Researcher: The target is a DUF4158 domain-containing protein from Streptomyces, possibly just one domain of it, and the binder is a nanobody.

The target sequence is MARTPLDLDELVEHWTLLKDEQALVSGKRGATRLGLAVLLKFYTQYGRFPRNRAELPGEAVEFVARSVQVPASELWVRWSAGRRRCTGRGR

The starting nanobody is EVKLVESGGGLVQPGGSLRLSCAASGSTSNPILMGWYRQTPGKQRDLVADIFGGGFTDYGDSVKGRFTISRDNTKNTVYLQMNSLKPEDTAVYYCYGFKIGSKIYWGQGTQVTVSS

Structure prediction before any mutation:
């Protein structure tokens, strides 16, 4: 009996960059391009920004990473640098 | 439909400071991404700084540590504080923004000149 995977139809529907979104992210490079793409699709679905990396569905990040041709591992480096500035020391 | 209005450009001596402002109007919703690119004659626009709605900022390598972008959500306005200005910072600075389900919007640009 086949296991039910994560909803592939939902990944395609909600994590595929639209034409105008592709134009927007193409102005970025590397990890910044991936970061913008992931945050944009997350916001479009949930109406808010994620509070931490744990809120980003791993399979969705991999899906977007393939479409913008940036390794998913790059996301956490850029994300951490930006977010940690906002929290300051020890918070 | 969104209008971006820049202000704060001008002439300044090396080592000086300027503060640019960009207000978004003509829409009932805030652009999710706002910021600046700059351009010198004959070159492509380079990212200076932008801020994505949740406070996620990005800076060009040549301005990091000297420029600070911030956003006033109540006025739908972004600010670029430019410190320790160098002649290399001379350019036309273009405000830009993006709204979900829309296109990229650009301002008309404001000249910043850093010269003795």
């Amino acid at each position: 009996m086949a296991r039910t995977p994560l909803d592939l139809d939902e990944l395609v529907e909600h994590w595929t960059l639209l034409k105008d979104e592709q134009a927007l992210v193409s102005g970025k490079r590397g990890a910044t391009r991936l970061g913008l793409a992931v945050l944009l699709k997350f916001y479009t679905q949930y109406g808010r920004f994620p509070r931490n990396r744990a809120e980003l569905p791993g399979e969705a990040v991999e899906f977007v990473a393939r479409s913008v041709q940036v390794p998913a591992s790059e996301l956490w480096v850029r994300w951490s640098a930006g977010r940690r500035r906002c929290t300051g020391r020890g918070r | 439909e969104v209008k971006l209005v820049e202000s704060g450009g001008g002439l300044v001596q090396p080592g000086g400071s300027l503060r640019l402002s960009c207000a978004a109007s003509g829409s009932t919703s805030n652009p999710i991404l706002m910021g600046w690119y700059r351009q010198t004659p004959g070159k492509q626009r380079d990212l200076v700084a932008d801020i994505f709605g949740g406070g996620f900022t990005d800076y060009g390598d040549s301005v990091k540590g000297r420029f600070t972008i911030s956003r006033d959500n109540t006025k739908n306005t972004v600010y670029l504080q430019m410190n320790s200005l160098k002649p290399e910072d001379t350019a036309v600075y273009y405000c830009y923004g993006f709204k979900i389900g829309s296109k990229i919007y650009w301002g008309q640009g404001t000249q910043v000149t850093v010269s003795s």

What is the site like?

Modeller: It is largely helical and hydrophobic. The target's helices supply Leu24, Leu36, Leu39, Leu40, Tyr43 and Trp79, along with the acidic Asp20 and Glu21, while its loops add Phe49, Lys28 and Arg83. The nanobody meets it with hydrophobic residues from all three CDRs, and with salt bridges from Asp50 and Asp58 to the target's Lys28. Numbering is sequential along each chain, not an antibody scheme. All structures and outcomes here are computed, and none is measured.

Researcher: Each step alters the parent, meaning the best design so far. What do L33E in CDR1 and S102R in CDR3 do together?

Modeller: Predicted affinity falls sharply. The binder's Leu33 rests against the target's Leu24, while its Ser102 only grazes the target's Asp20. The variant has no reliable pose. A charge beside a leucine is plausibly costly, but the two substitutions cannot be separated here.

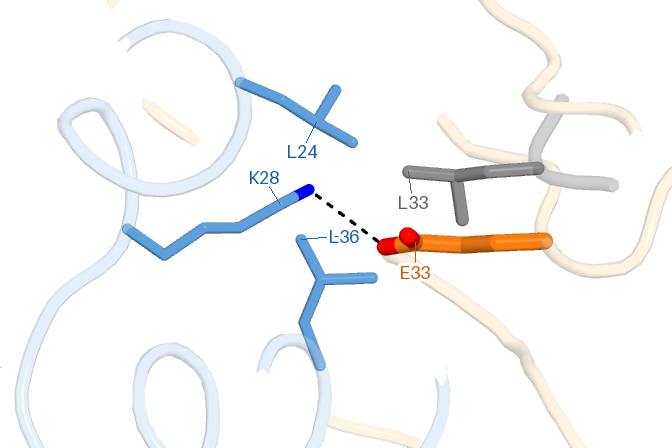
L33E is shown with the target's Leu24, Lys28 and Leu36, with the old side chain gray, the new one orange and target residues blue. Throughout, dashed lines are the polar contacts of just the one model drawn; the text counts only contacts that most of the models share.

Researcher: And L33R alone?

Modeller: It ranks far worse, again without a dependable pose. Arginine puts a long, charged side chain where leucine meets the target's Leu24, not far from its positive Lys28. I infer that this spot suits a compact, nonpolar residue.

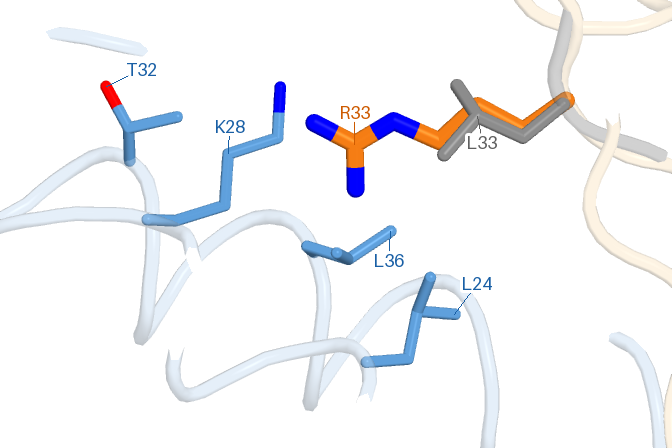
L33R is laid onto the parent's pose beside the target's Leu24, Lys28, Thr32 and Leu36.

Researcher: What about F56N in CDR2?

Modeller: That is predicted to diminish binding. The binder's Phe56 lies against the target's Leu39, Phe49, Trp79 and Arg83, and the asparagine variant cannot be placed with confidence. A small amide probably cannot cover the surface that the ring does.

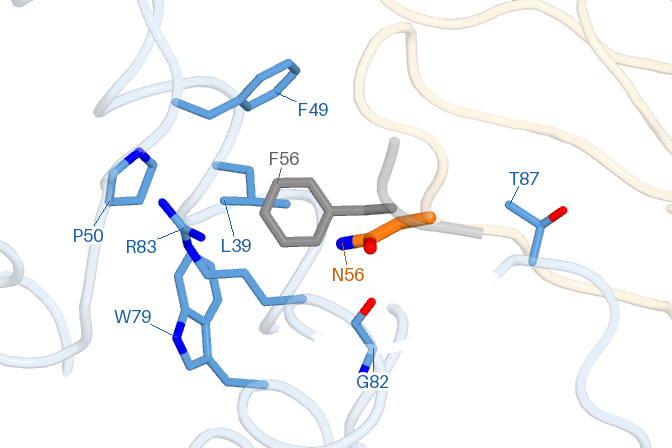
F56N is shown with target residues including Leu39, Phe49, Trp79 and Arg83.

Researcher: How does F98I in CDR3 fare?

Modeller: Predicted affinity falls steeply. The binder's Phe98 touches both Leu24 and Leu40 of the target, and with isoleucine the pose becomes uncertain. Hydrophobicity alone seems insufficient, perhaps because a shorter, branched side chain lacks the ring's reach and flat shape.

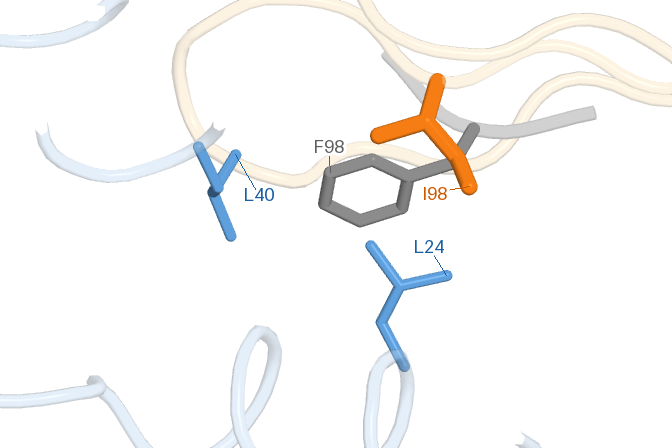
F98I is shown with the target's Leu24 and Leu40.

Researcher: What happens with G53L in CDR2 plus F98Y?

Modeller: The pair ranks far better and becomes the parent. The binder's Gly53 hardly reaches the target's Phe49, whereas leucine packs against it. Tyr98 keeps the ring's contacts with the target's Leu24 and Leu40, and adds packing and a hydrogen bond with its Glu21. The binder's Ile32 also gains the target's Leu40, and framework Leu47 gains the target's Lys28. Both substitutions make chemical sense, but neither can take the credit alone.

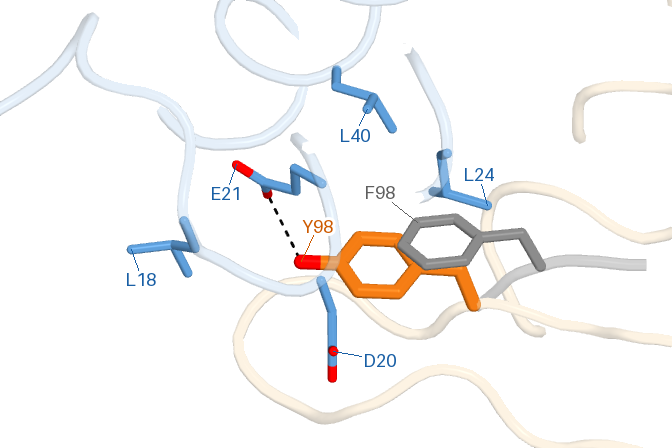
F98Y is shown with the target's Leu18, Asp20, Glu21, Leu24 and Leu40.

Researcher: What does F52Y do in CDR2?

Modeller: It is predicted to be very harmful. The binder's Phe52 sits among the target's Leu36, Leu39, Leu40 and Phe49, and tyrosine loses Leu40. Although the binder's Leu33 gains the target's Leu36, the contacts of Leu47 with target Lys28, Leu53 with target Phe49 and Tyr98 with target Leu40 all disappear. This oily pocket probably has neither room nor a partner for a hydroxyl.

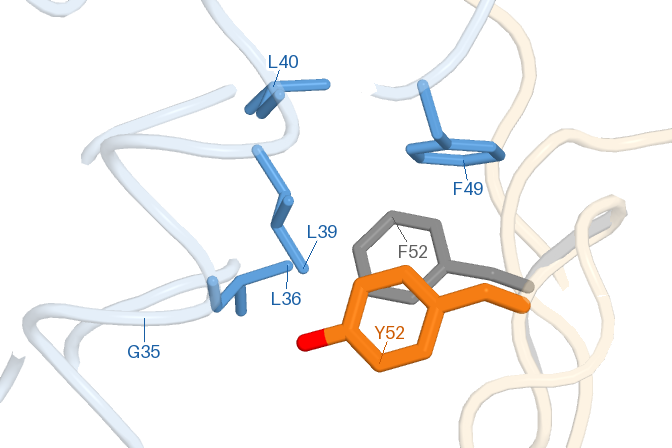
F52Y is shown with the target's Gly35, Leu36, Leu39, Leu40 and Phe49.

Researcher: And G54N, in the same loop?

Modeller: Predicted affinity rises, so it is carried forward. Asparagine packs against the target's Phe49, which glycine only brushes. The binder's Leu53 now reaches the target's Tyr43 too, while its Phe56 gives up the target's Phe49. A modest side chain seems to fill a gap and let the loop settle differently.

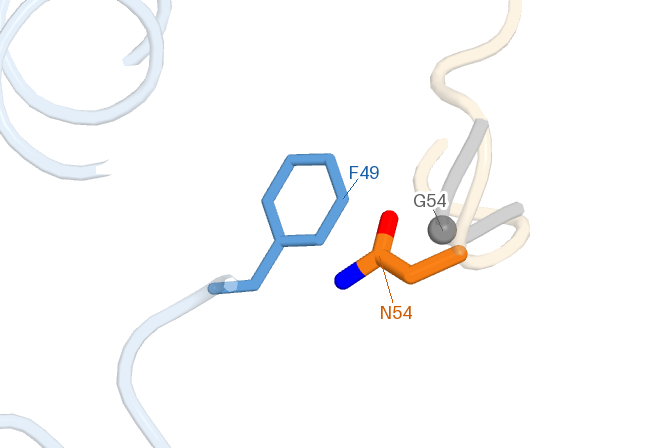
G54N is shown with the target's Phe49.

Researcher: What comes of T57W, also in CDR2?

Modeller: It ranks about level, so the parent stays. Threonine has no lasting contact with the target, while tryptophan lies against the target's Arg84 and Arg85. Aromatic rings often pair well with arginine, but here the added contact brings no predicted gain, for reasons the contacts leave open.

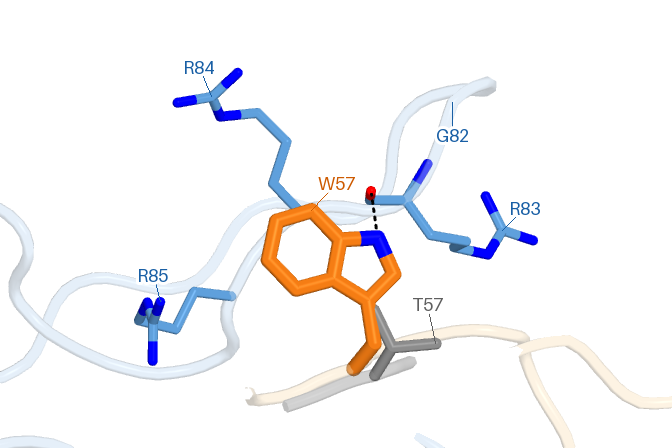
T57W is shown with the target's Gly82, Arg83, Arg84 and Arg85.

Researcher: How about G101H with K103G in CDR3?

Modeller: They are predicted to be harmless but no help, and are not kept. Histidine just brushes the target's Thr44, where glycine makes no stable contact, and position 103 skims the target's Asp20 either way. The pose shifts, and the binder's Ile104 loses a backbone hydrogen bond to that aspartate. The contacts do not explain why this costs nothing overall.

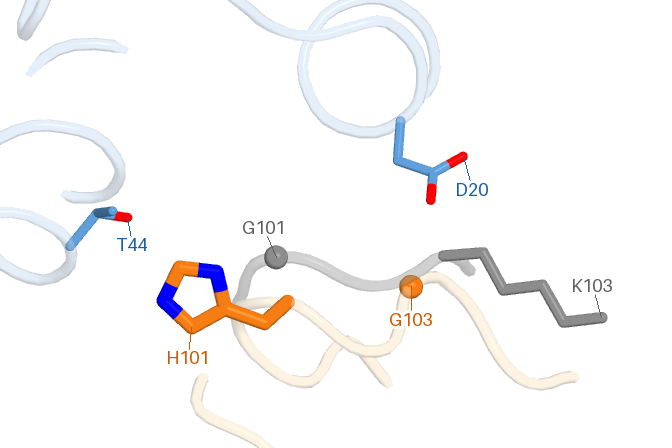
K103G and G101H are shown with the target's Asp20 and Thr44.

Researcher: What does F52L do?

Modeller: Predicted affinity holds about steady, and the parent keeps phenylalanine. Leucine only lightly touches the target's Leu36, Leu39 and Phe49, and no longer meets its Leu40. Set beside the tyrosine result, this suggests that the pocket tolerates a smaller nonpolar group much more readily than an added hydroxyl.

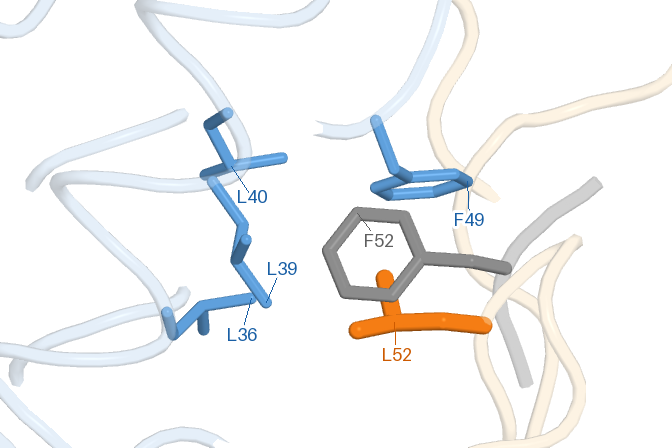
F52L is shown with the target's Leu36, Leu39, Leu40 and Phe49.

Researcher: And Y98D?

Modeller: It ranks far lower, with no trustworthy pose. The binder's Tyr98 spans the target's Glu21, Leu24 and Leu40 and hydrogen bonds to the glutamate. Aspartate removes the ring and would bring a negative charge toward both the leucines and an acid, a likely mismatch with each.

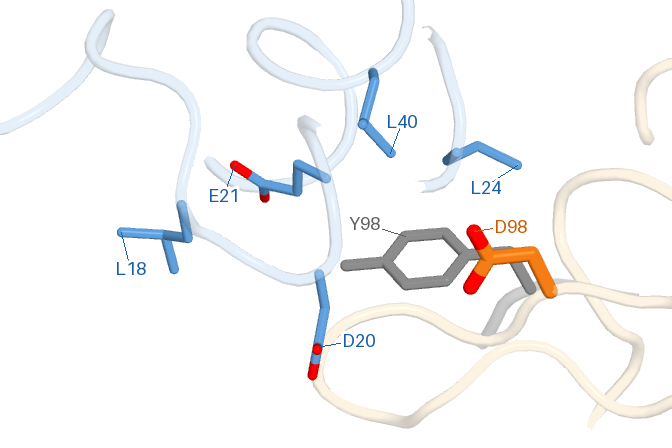
Y98D is shown with the target's Leu18, Asp20, Glu21, Leu24 and Leu40.

Researcher: What about I100P with I104L, both in CDR3?

Modeller: Together they are predicted to diminish binding. The binder's Ile100 touches the target's Tyr43 and Thr44, and proline keeps only Tyr43. Leu104 retains isoleucine's packing with the target's Asp20 and Leu24, as well as the backbone hydrogen bond to Asp20. Lost contact or a constrained loop could be responsible, but so could the altered branching at 104.

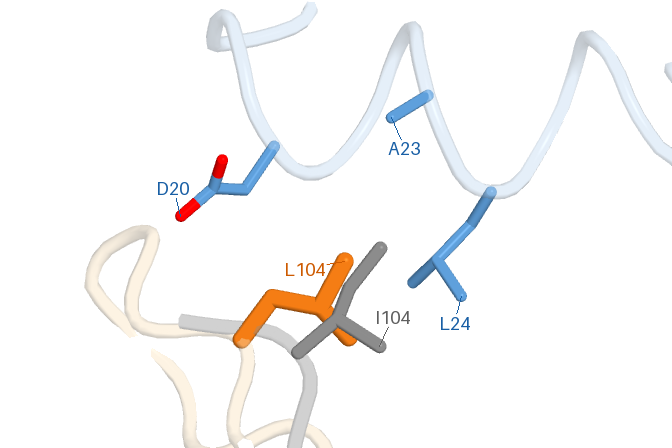
I104L is shown with the target's Asp20, Ala23 and Leu24.

Researcher: How does Y98S compare with the parent?

Modeller: Predicted affinity falls a long way, and the pose is unresolved. Serine has a hydroxyl, but is probably too short to offer it to the target's Glu21 or to cover the target's Leu24 and Leu40 as tyrosine does.

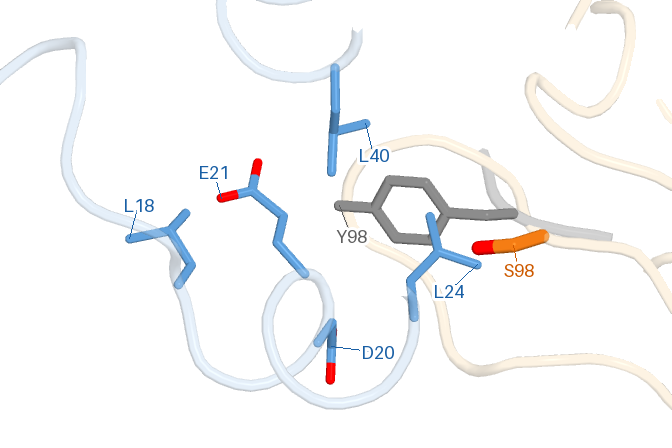
Y98S is shown with the target's Leu18, Asp20, Glu21, Leu24 and Leu40.

Researcher: What is the result of N54Y?

Modeller: It is predicted to be strongly harmful. Asparagine fits against the target's Phe49, whereas the tyrosine variant finds no convincing pose. Since asparagine outranks both glycine and tyrosine, the space probably suits a small side chain but cannot hold a large ring.

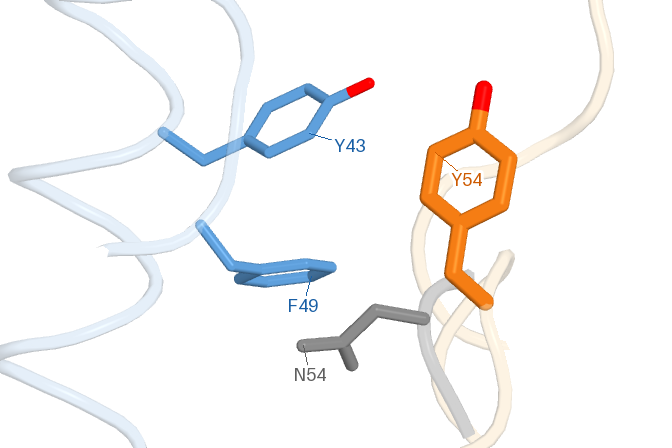
N54Y is shown with the target's Tyr43 and Phe49.

Researcher: And L33Y, back in CDR1?

Modeller: It ranks much worse. Tyrosine keeps leucine's contact with the target's Leu24, adds its Lys28 and Leu36, and hydrogen bonds to that lysine. These contacts do not account for the result. Crowding is one possibility, and extra contacts evidently do not guarantee a higher rank.

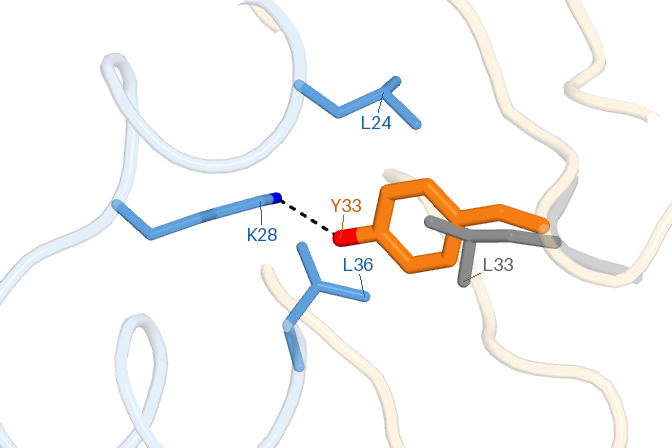
L33Y is shown with the target's Leu24, Lys28 and Leu36.

Researcher: What if G101H is paired with I104L?

Modeller: Predicted affinity falls. Unlike glycine, histidine packs against the target's Thr44. Leu104 preserves the contacts with the target's Asp20 and Leu24, and the binder's Tyr37 gains the target's Gly27, so the contacts offer no clear cause. I104L appears in two pairs that rank lower, which casts suspicion on it without isolating it.

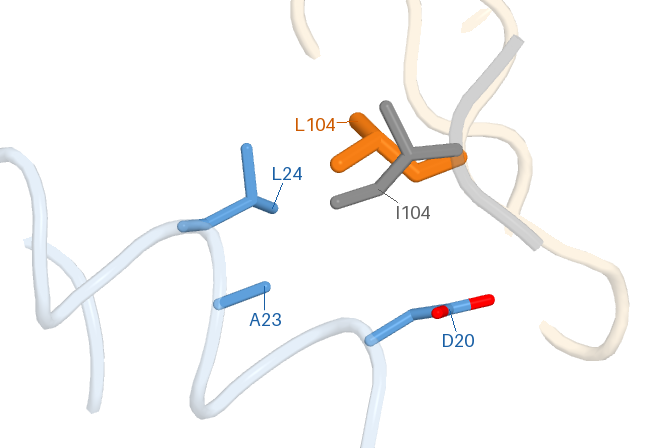
I104L is shown beside the target's Asp20, Ala23 and Leu24.

Researcher: How does F52L with Y98W fare?

Modeller: The combination is predicted to diminish binding greatly. Leu52 keeps only the target's Leu36 and Phe49. Trp98 still touches the target's Glu21, Leu24 and Leu40, but lacks tyrosine's hydrogen bond. The binder's Ile32 also loses target Leu40, its Tyr96 loses target Leu24, and its Ile104 loses the backbone bond to target Asp20. Because F52L alone is neutral, the bulky tryptophan is the likelier cause, though the two may interact.

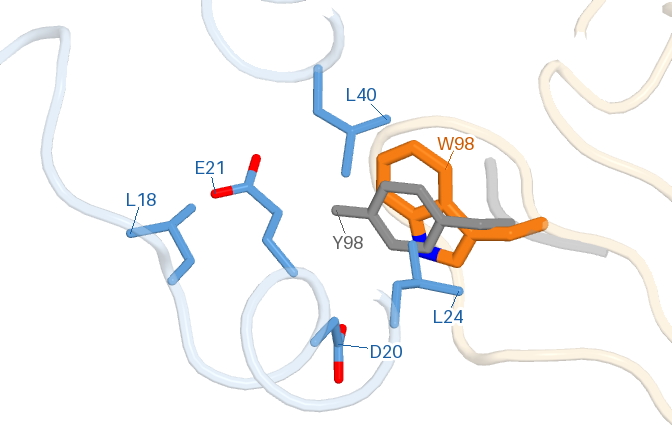
Y98W is shown with the target's Leu18, Asp20, Glu21, Leu24 and Leu40.

Researcher: And L33R together with L53M?

Modeller: That ranks far lower and has no credible pose. In the parent, Leu33 meets the target's Leu24, and Leu53 meets its Tyr43 and Phe49. L33R alone is predicted to be very harmful in the starting design, so it may be enough to explain this, leaving methionine's effect unknown.

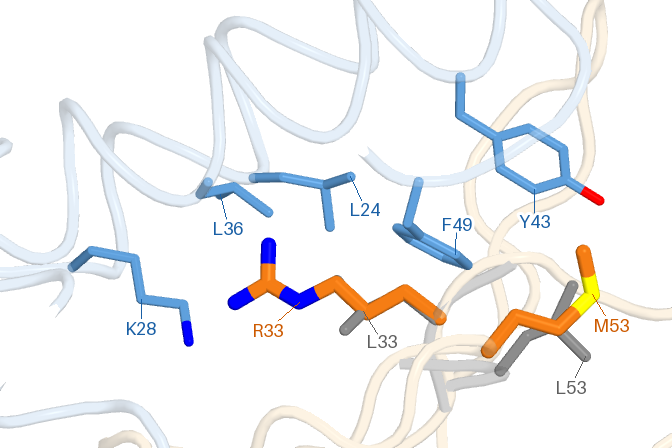
L33R and L53M are laid onto the parent's pose with the target's Leu24, Lys28, Leu36, Tyr43 and Phe49.

Researcher: Which design is best overall?

Modeller: The one carrying G53L, G54N and F98Y. It ranks far higher than the start, and its predicted interface is moderately confident.

Its sequence is EVKLVESGGGLVQPGGSLRLSCAASGSTSNPILMGWYRQTPGKQRDLVADIFLNGFTDYGDSVKGRFTISRDNTKNTVYLQMNSLKPEDTAVYYCYGYKIGSKIYWGQGTQVTVSS

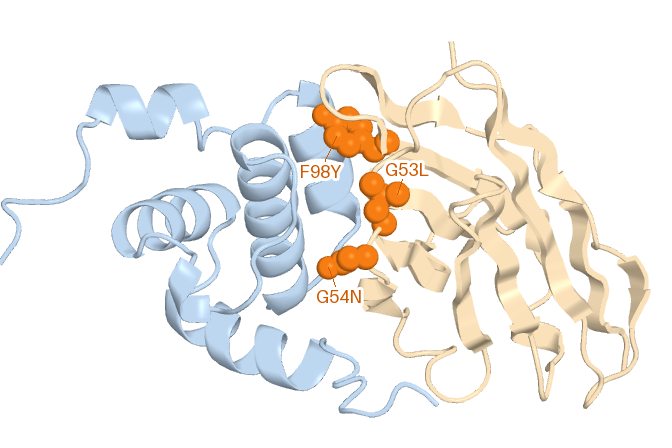
The final complex is shown with the target pale blue, the binder pale orange and side chains that differ from the start as orange spheres.

Researcher: So what does this target want from a binder?

Modeller: The predictions favor well-fitted hydrophobic cover with polar groups at its edges. On the binder, that means tyrosine at 98, spanning the target's Leu24 and Leu40 and bonding to its Glu21, and leucine at 33 against the same Leu24. Around the target's Phe49, they favor phenylalanine or leucine at 52, leucine at 53 and the small asparagine at 54, with Phe56 covering the target's Leu39, Trp79 and Arg83.

Isoleucines at 32, 100 and 104 extend the modelled packing. The binder's Asp50 and Asp58 pair with the target's Lys28, and its Asp61 with the target's Arg29, though no step tests those salt bridges.

The predictions argue against charge or bulk at 33, a hydroxyl on the ring at 52, a large ring at 54, a small polar residue at 56, and shortening or probably enlarging the side chain at 98.